The target is DNA polymerase III subunit delta from Synergistota.

Target sequence: MNQETVALIESSQGWRELANAAASGRTPQSVGVTIPHVMQETFAEMYGRLVLKDDSLWKDGKHPDMINAGTLAAPPSIDECRRLQGELALHPLSSQRRLAVVWMAGKLSVEASNSLLKITEEPPEHGNILFMSEEDSLIPTIKSRIWSIHIDLPEEILKSHPMPADMMEWAKWMDSGRKPSPEILYLEMQGWVRNFVDKNDYIKASELDSLIRLMEQRRLSVPVIQDLVFALFKEEVPNEQILGNLW

Starting nanobody, numbered sequentially along the chain: EVQLVESGGGVVQPGGSLRLSCAASGFDVLVLYLYWYRQAAGIERELIASINLFYAPEYVKSVKGRFTISRDNSENTMYLQMNSLRAEDTGLYYCAKGSKPHYDISDVKLSDIDYWGQGTLVTVSS

Modelled complex:
Amino acid sequence: MNQETVALIESSQGWRELANAAASGRTPQSVGVTIPHVMQETFAEMYGRLVLKDDSLWKDGKHPDMINAGTLAAPPSIDECRRLQGELALHPLSSQRRLAVVWMAGKLSVEASNSLLKITEEPPEHGNILFMSEEDSLIPTIKSRIWSIHIDLPEEILKSHPMPADMMEWAKWMDSGRKPSPEILYLEMQGWVRNFVDKNDYIKASELDSLIRLMEQRRLSVPVIQDLVFALFKEEVPNEQILGNLW
Amino acid sequence: EVQLVESGGGVVQPGGSLRLSCAASGFDVLVLYLYWYRQAAGIERELIASINLFYAPEYVKSVKGRFTISRDNSENTMYLQMNSLRAEDTGLYYCAKGSKPHYDISDVKLSDIDYWGQGTLVTVSS
């Protein structure tokens, strides 16, 4: 987990409420979180560690007793939601509990949402369920059955700022001594997107925003992210020449 | 209400160490552009160190290797560990909060600072 993203989440009111509930043994079984996309994977692992309390088996944000429906990129199908319910009902493999995570829950179809109502209201005794979304867009019947939490990025971190302008600034941004996480890099680059919008460069804003989402989905390493961004925006190499070779 | 309160100043012999604290209220120290400045008598305030979310801490050459800026998010406090102190380090030390990003500490201007603490005095003398 990236420690800066962990600290952003820990400083939020929503996380403090969860941690207080956990410390008093009052963690709700059914929780929904509205949280920025960039923090979602870190939050899922933090919440999983809070609920499952088995730190030894975590690998790449996954645990044997954490069940995922959908992905960061796509909501689950109704069939995935049904499978999730069956998986959550099984006895834990290594922890005392099981956790089901519904990714992109705000984009669930009506049918998929309805399929989750019973398990949300009456989860298995060992079961917890987390609905993950960027926006407060869960259907009202699910919302009435969950503890809803908001985690926001501070407005100061969301401010517009320019991308590096010359070779010295690019070298500073790419300096290996910085060692940012991919998540922090993406937060910074969203500030560049806003700067392009401020300058009415909607083509570059759209290109950079799309690139950020693609690189996040592909889970690229920091050096690869930095090299791609430098090639596309400082050297202006066409997307087809670079991205075609990487896919 | 945003407030910054420095503490930890005092009198120390050359070669000694001090740790300054900057307690923040009204905002979280994690996500801000935070700085240490110092001011010797008759001189303008000098930026000496910066910390922020995006970049590693930065230092001006006169303190690099001797001073360390850090923060503790659970205490909402920024720190300046000062080692190998010299007489020329004597002055009033301020913490400061800015709101504009920068790629290099040399790009930070006094006009970019939103809030100042009242300062804590550091005296290095034999």

Every structure and every verdict on binding here comes from computation, not from experiment.

Round 1 changes the binder's Tyr103 to Gln. This CDR3 tyrosine lies against the target's Met163, Pro164, Glu169 and Trp173, and hydrogen bonds to Trp192 and the backbone of Pro162. The change is expected to hurt, so the tyrosine stays. The variant cannot be placed reliably on the target, leaving no new contacts to read, but glutamine probably lacks the broad surface this site favors.

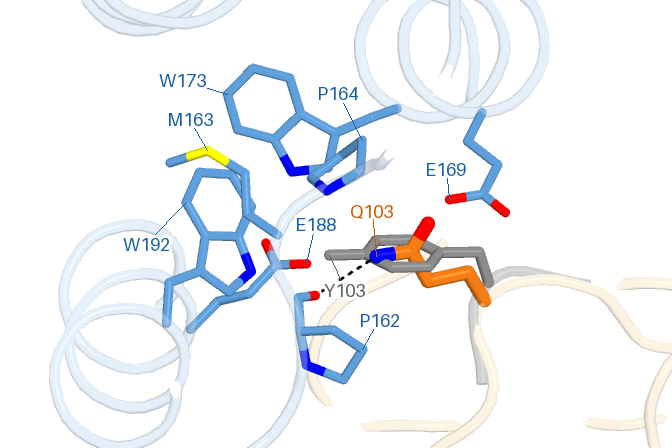
Tyr103 to Gln, with the old side chain in gray, the new one in orange, and target residues including Pro162, Trp173 and Trp192 in blue. Dashes in these pictures mark polar contacts in a single prediction; the text goes by what most predictions agree on, which may be fewer bonds.

Round 2 pairs Leu30 to Phe in CDR1 with Ser99 to Ala in CDR3. The leucine rests on Ala7 and Leu8 in a target helix, while the serine only grazes the target's Lys159. The predicted effect is neutral, and neither change is kept. Phe30 also reaches the target's Glu4, and the binder's Tyr55 picks up Trp173, but these additions seem to count for little.

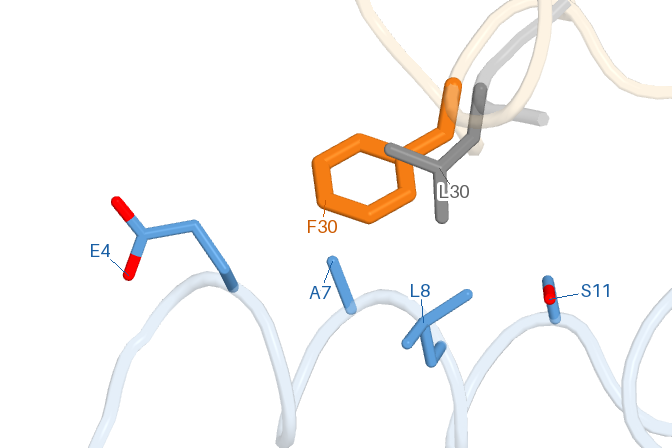
Leu30 to Phe beside the target's Glu4, Ala7, Leu8 and Ser11.

Round 3 makes Leu53 to Ile in CDR2 and Pro101 to Tyr in CDR3. The leucine touches the target's Glu4, Ile157 and Ile184, and the proline touches His161. The pair is expected to help greatly, and this becomes the best design so far.

Ile53 keeps the leucine's partners and adds the target's Leu8. Tyr101 still meets His161, and now also leans on and hydrogen bonds to the target's Glu188. That longer reach may outweigh two losses: the binder's Phe54 leaves Ile184, and its Lys97 gives up a salt bridge to the target's Glu156. Since the changes arrive together, neither can claim the credit alone.

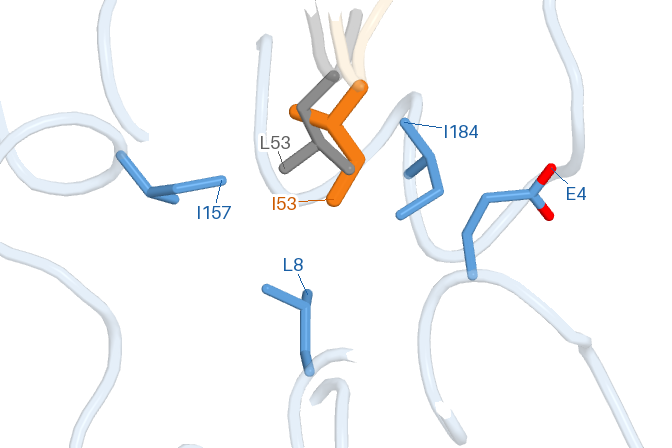
Leu53 to Ile among the target's Glu4, Leu8, Ile157 and Ile184.

Round 4 shortens Glu58 to Asp, at a CDR2 position with no lasting target contact in the best design so far. The change is expected to make no real difference and is dropped. Aspartate finds no steady partner either, and keeps the same charge.

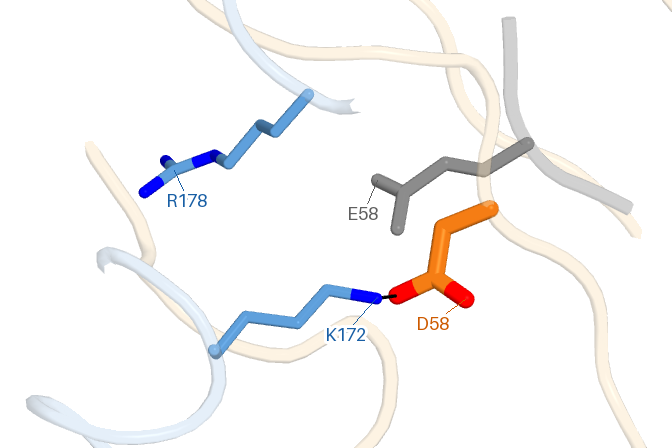
Glu58 to Asp, shown with the target's Lys172 and Arg178.

Round 5 takes Tyr55 to Gly in CDR2. The tyrosine lies against the target's Arg178 and hydrogen bonds to Glu188. The predicted effect is negligible, so the tyrosine remains. Glycine makes no stable contact, while elsewhere the binder's Tyr103 gains contacts and its Val31 loses some. Either the shifts offset each other or the ring at 55 contributes little.

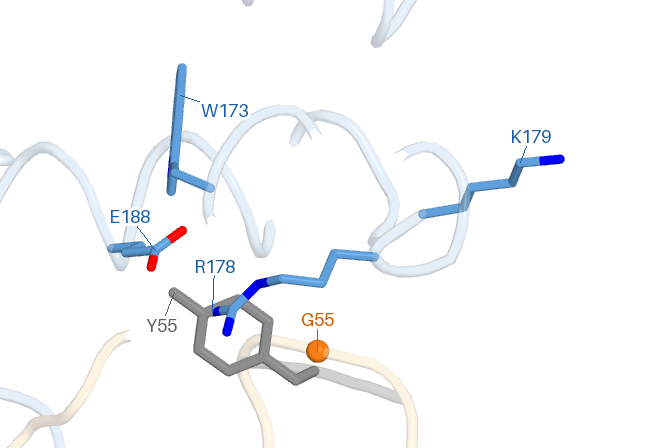
Tyr55 to Gly near the target's Trp173, Arg178 and Glu188.

Round 6 changes the neighboring Ala56 to Gln, where the alanine touches the target's Arg178. This is expected neither to help nor to hurt, and it is set aside. Glutamine meets the same arginine, amid mixed gains and losses elsewhere, so its extra length appears to buy nothing.

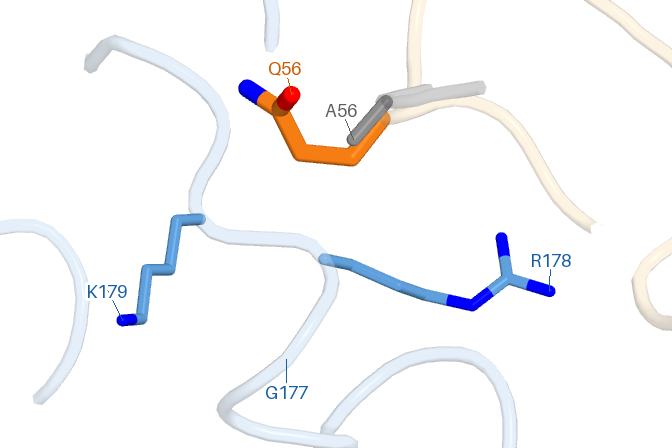
Ala56 to Gln beside the target's Gly177, Arg178 and Lys179.

Round 7 combines Val31 to Pro in CDR1 with Tyr55 to Pro. The valine nestles against the target's Leu8, Pro154 and Ile157, and the tyrosine engages Arg178 and Glu188. The predicted effect is strongly negative, and both changes are discarded.

Pro31 only brushes the target's Glu156, Pro55 hardly reaches Arg178, and the binder's Leu30 slips off Leu8. Glycine was tolerated at 55, so losing that tyrosine is an unlikely explanation by itself. Lost hydrophobic packing at 31, or proline's rigid backbone in either loop, is more plausible.

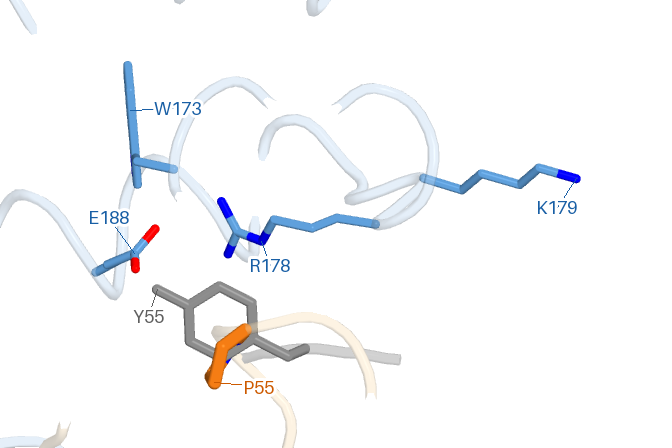
Tyr55 to Pro, shown with the target's Trp173, Arg178 and Glu188.

Round 8 tries Tyr55 to Phe with Tyr101 to Ser. Both tyrosines hydrogen bond to the target's Glu188, with the first also resting on Arg178 and the second on His161. The pair is expected to hurt badly and is not kept. Phe55 holds on to Arg178 but has no hydroxyl for Glu188, and Ser101 makes no steady contact. Given the tolerance for glycine at 55, the missing ring at 101 is the likelier cause, though losing both bonds to Glu188 at once may also matter.

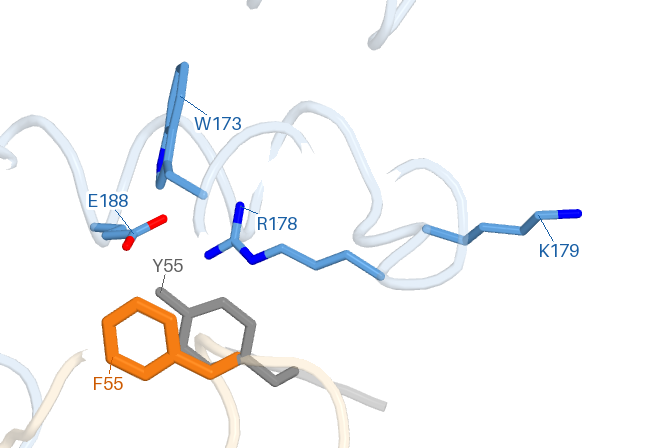
Tyr55 to Phe alongside the target's Trp173, Arg178 and Glu188.

Round 9 changes Leu32 to Ser in CDR1, where the leucine presses against the target's Glu156. The predicted effect is positive, making this the best design so far. Serine has no lasting target contact, and the binder's Val31 now touches Glu156. A greasy side chain is a poor neighbor for a carboxylate, so a small polar one may leave that charge better hydrated.

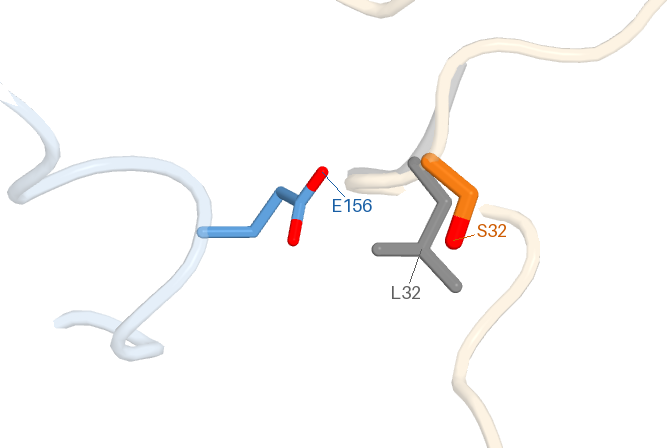
Leu32 to Ser next to the target's Glu156.

Round 10 turns Ser99 to Asp, replacing a residue that just skims the target's Lys159. The prediction is essentially unchanged, and serine stays. Aspartate does form a salt bridge with the lysine, but the attraction may only repay the cost of pulling water away from both charges.

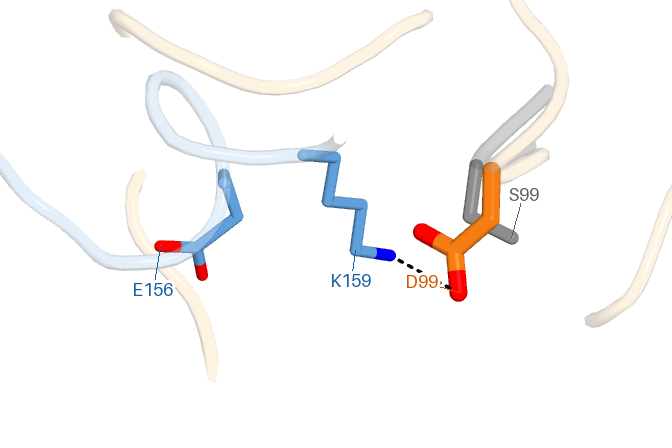
Ser99 to Asp near the target's Glu156 and Lys159.

Round 11 makes Tyr101 to His and Tyr103 to Lys. The first tyrosine contacts the target's His161 and Glu188. The second currently lies against the target's Pro164, Glu169, Lys172 and Trp173, with hydrogen bonds to Pro162 and Arg178. The predicted effect is large and negative, so both tyrosines stay.

His101 preserves the contacts at its position, whereas Lys103 keeps only Pro164 and the bond to the Pro162 backbone. That points to lost packing at 103, although a cost from histidine cannot be excluded.

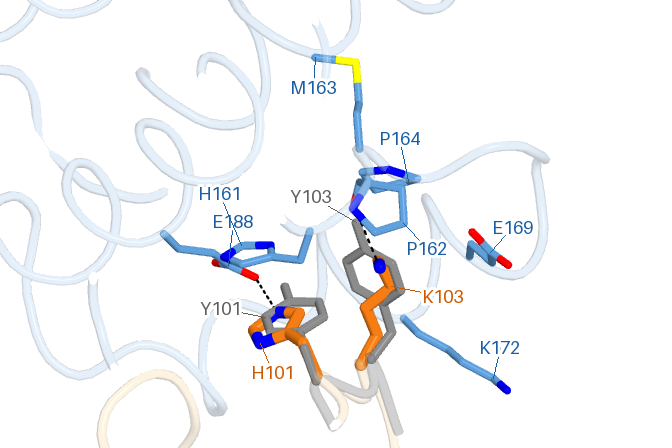
Tyr101 to His and Tyr103 to Lys, with target residues including His161, Pro162, Pro164 and Glu188.

Round 12 pairs Tyr55 to Met with Asp107 to Lys in CDR3. Here the tyrosine touches the target's Arg178 and Lys179 and hydrogen bonds to Glu188, while the aspartate forms a salt bridge with Lys172. The combination is expected to help, and both changes join the best design so far.

Met55 settles against the target's Lys172, Trp173 and Arg178, and Lys107 forms salt bridges with the target's Asp166 and Glu169. The binder's Phe54 gains contacts, while its Ala56 and Tyr103 lose some. A positive charge plausibly suits this acidic patch, and flexible methionine may fit its neighbors well, but their contributions cannot be separated.

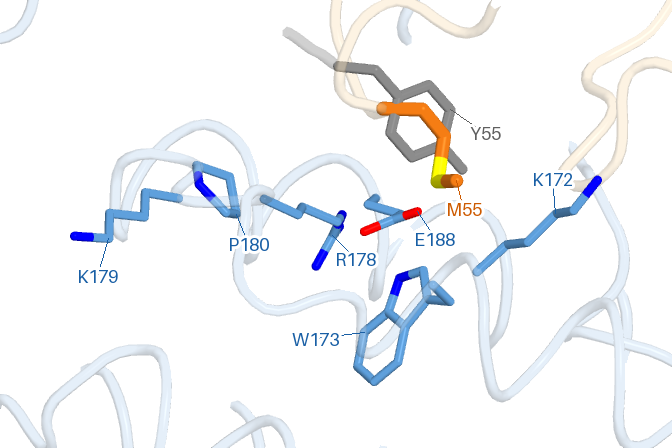
Tyr55 to Met among target residues including Lys172, Trp173 and Arg178.

Round 13 changes Ile105 to Met, at a CDR3 position in faint contact with the target's Lys172. The predicted effect is neutral, so isoleucine is retained. Methionine is just as peripheral, and a new backbone hydrogen bond from the binder's Ile53 to the target's Arg178 brings no evident benefit.

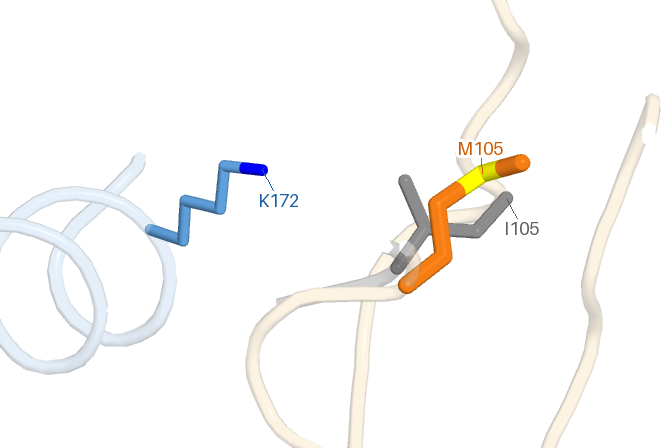
Ile105 to Met beside the target's Lys172.

Round 14 tests Tyr103 to Lys alone. The tyrosine sits against the target's Met163, Pro164, Glu169 and Trp173, and hydrogen bonds to Trp192 and the Pro162 backbone. The change is expected to hurt and is dropped. Lysine keeps much of this arrangement, but loses Trp173 and touches Trp192 without a hydrogen bond. As with glutamine, a flexible chain seems unable to replace a ring tipped with a hydroxyl.

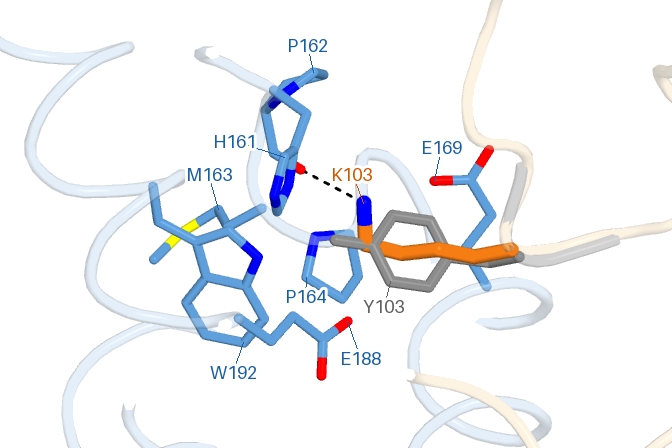
Tyr103 to Lys, with target residues including Pro162, Met163, Glu169 and Trp192.

The best design overall is the one from round 12, carrying Leu32 to Ser, Leu53 to Ile, Tyr55 to Met, Pro101 to Tyr and Asp107 to Lys. Their combined predicted effect relative to the start is strongly positive, and the interface is modelled with confidence.

Final sequence: EVQLVESGGGVVQPGGSLRLSCAASGFDVLVSYLYWYRQAAGIERELIASINIFMAPEYVKSVKGRFTISRDNSENTMYLQMNSLRAEDTGLYYCAKGSKYHYDISKVKLSDIDYWGQGTLVTVSS

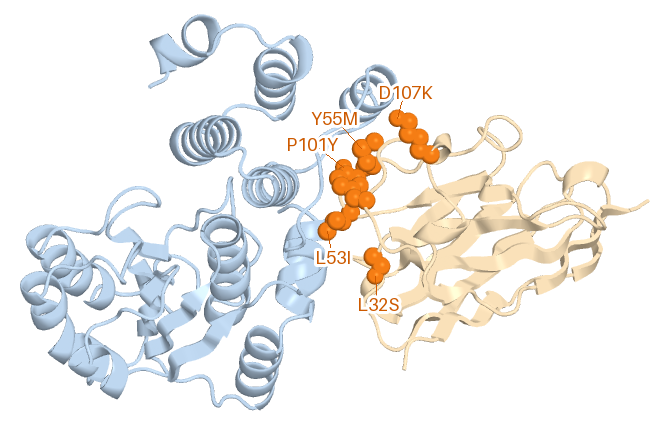
The whole final complex, with the target in pale blue, the binder in pale orange and side chains that differ from the start as orange spheres.

For this target, the predictions favor a CDR3 with tyrosine at 103, against the target's Pro162 to Pro164 loop, Trp173 and Trp192. They also favor tyrosine at 101, reaching the target's His161 and Glu188, and lysine at 107, facing Asp166 and Glu169, though both were tested only in paired changes. Hydrophobic binder residues carry much of the rest: Leu30 on the target's Ala7 and Leu8, Val31, Ile53 and Phe54 around its Ile157, and Met55 by its Trp173 and Arg178. The binder's acidic Glu58 and Asp104 pair with the target's Lys172, and small, polar serine is preferred to leucine at binder position 32.

The predictions argue against glutamine or lysine at 103, prolines at 31 and 55 together, and serine at 101 combined with phenylalanine at 55. They offer little reward for a longer side chain at 56, methionine at 105 or an added salt bridge at 99.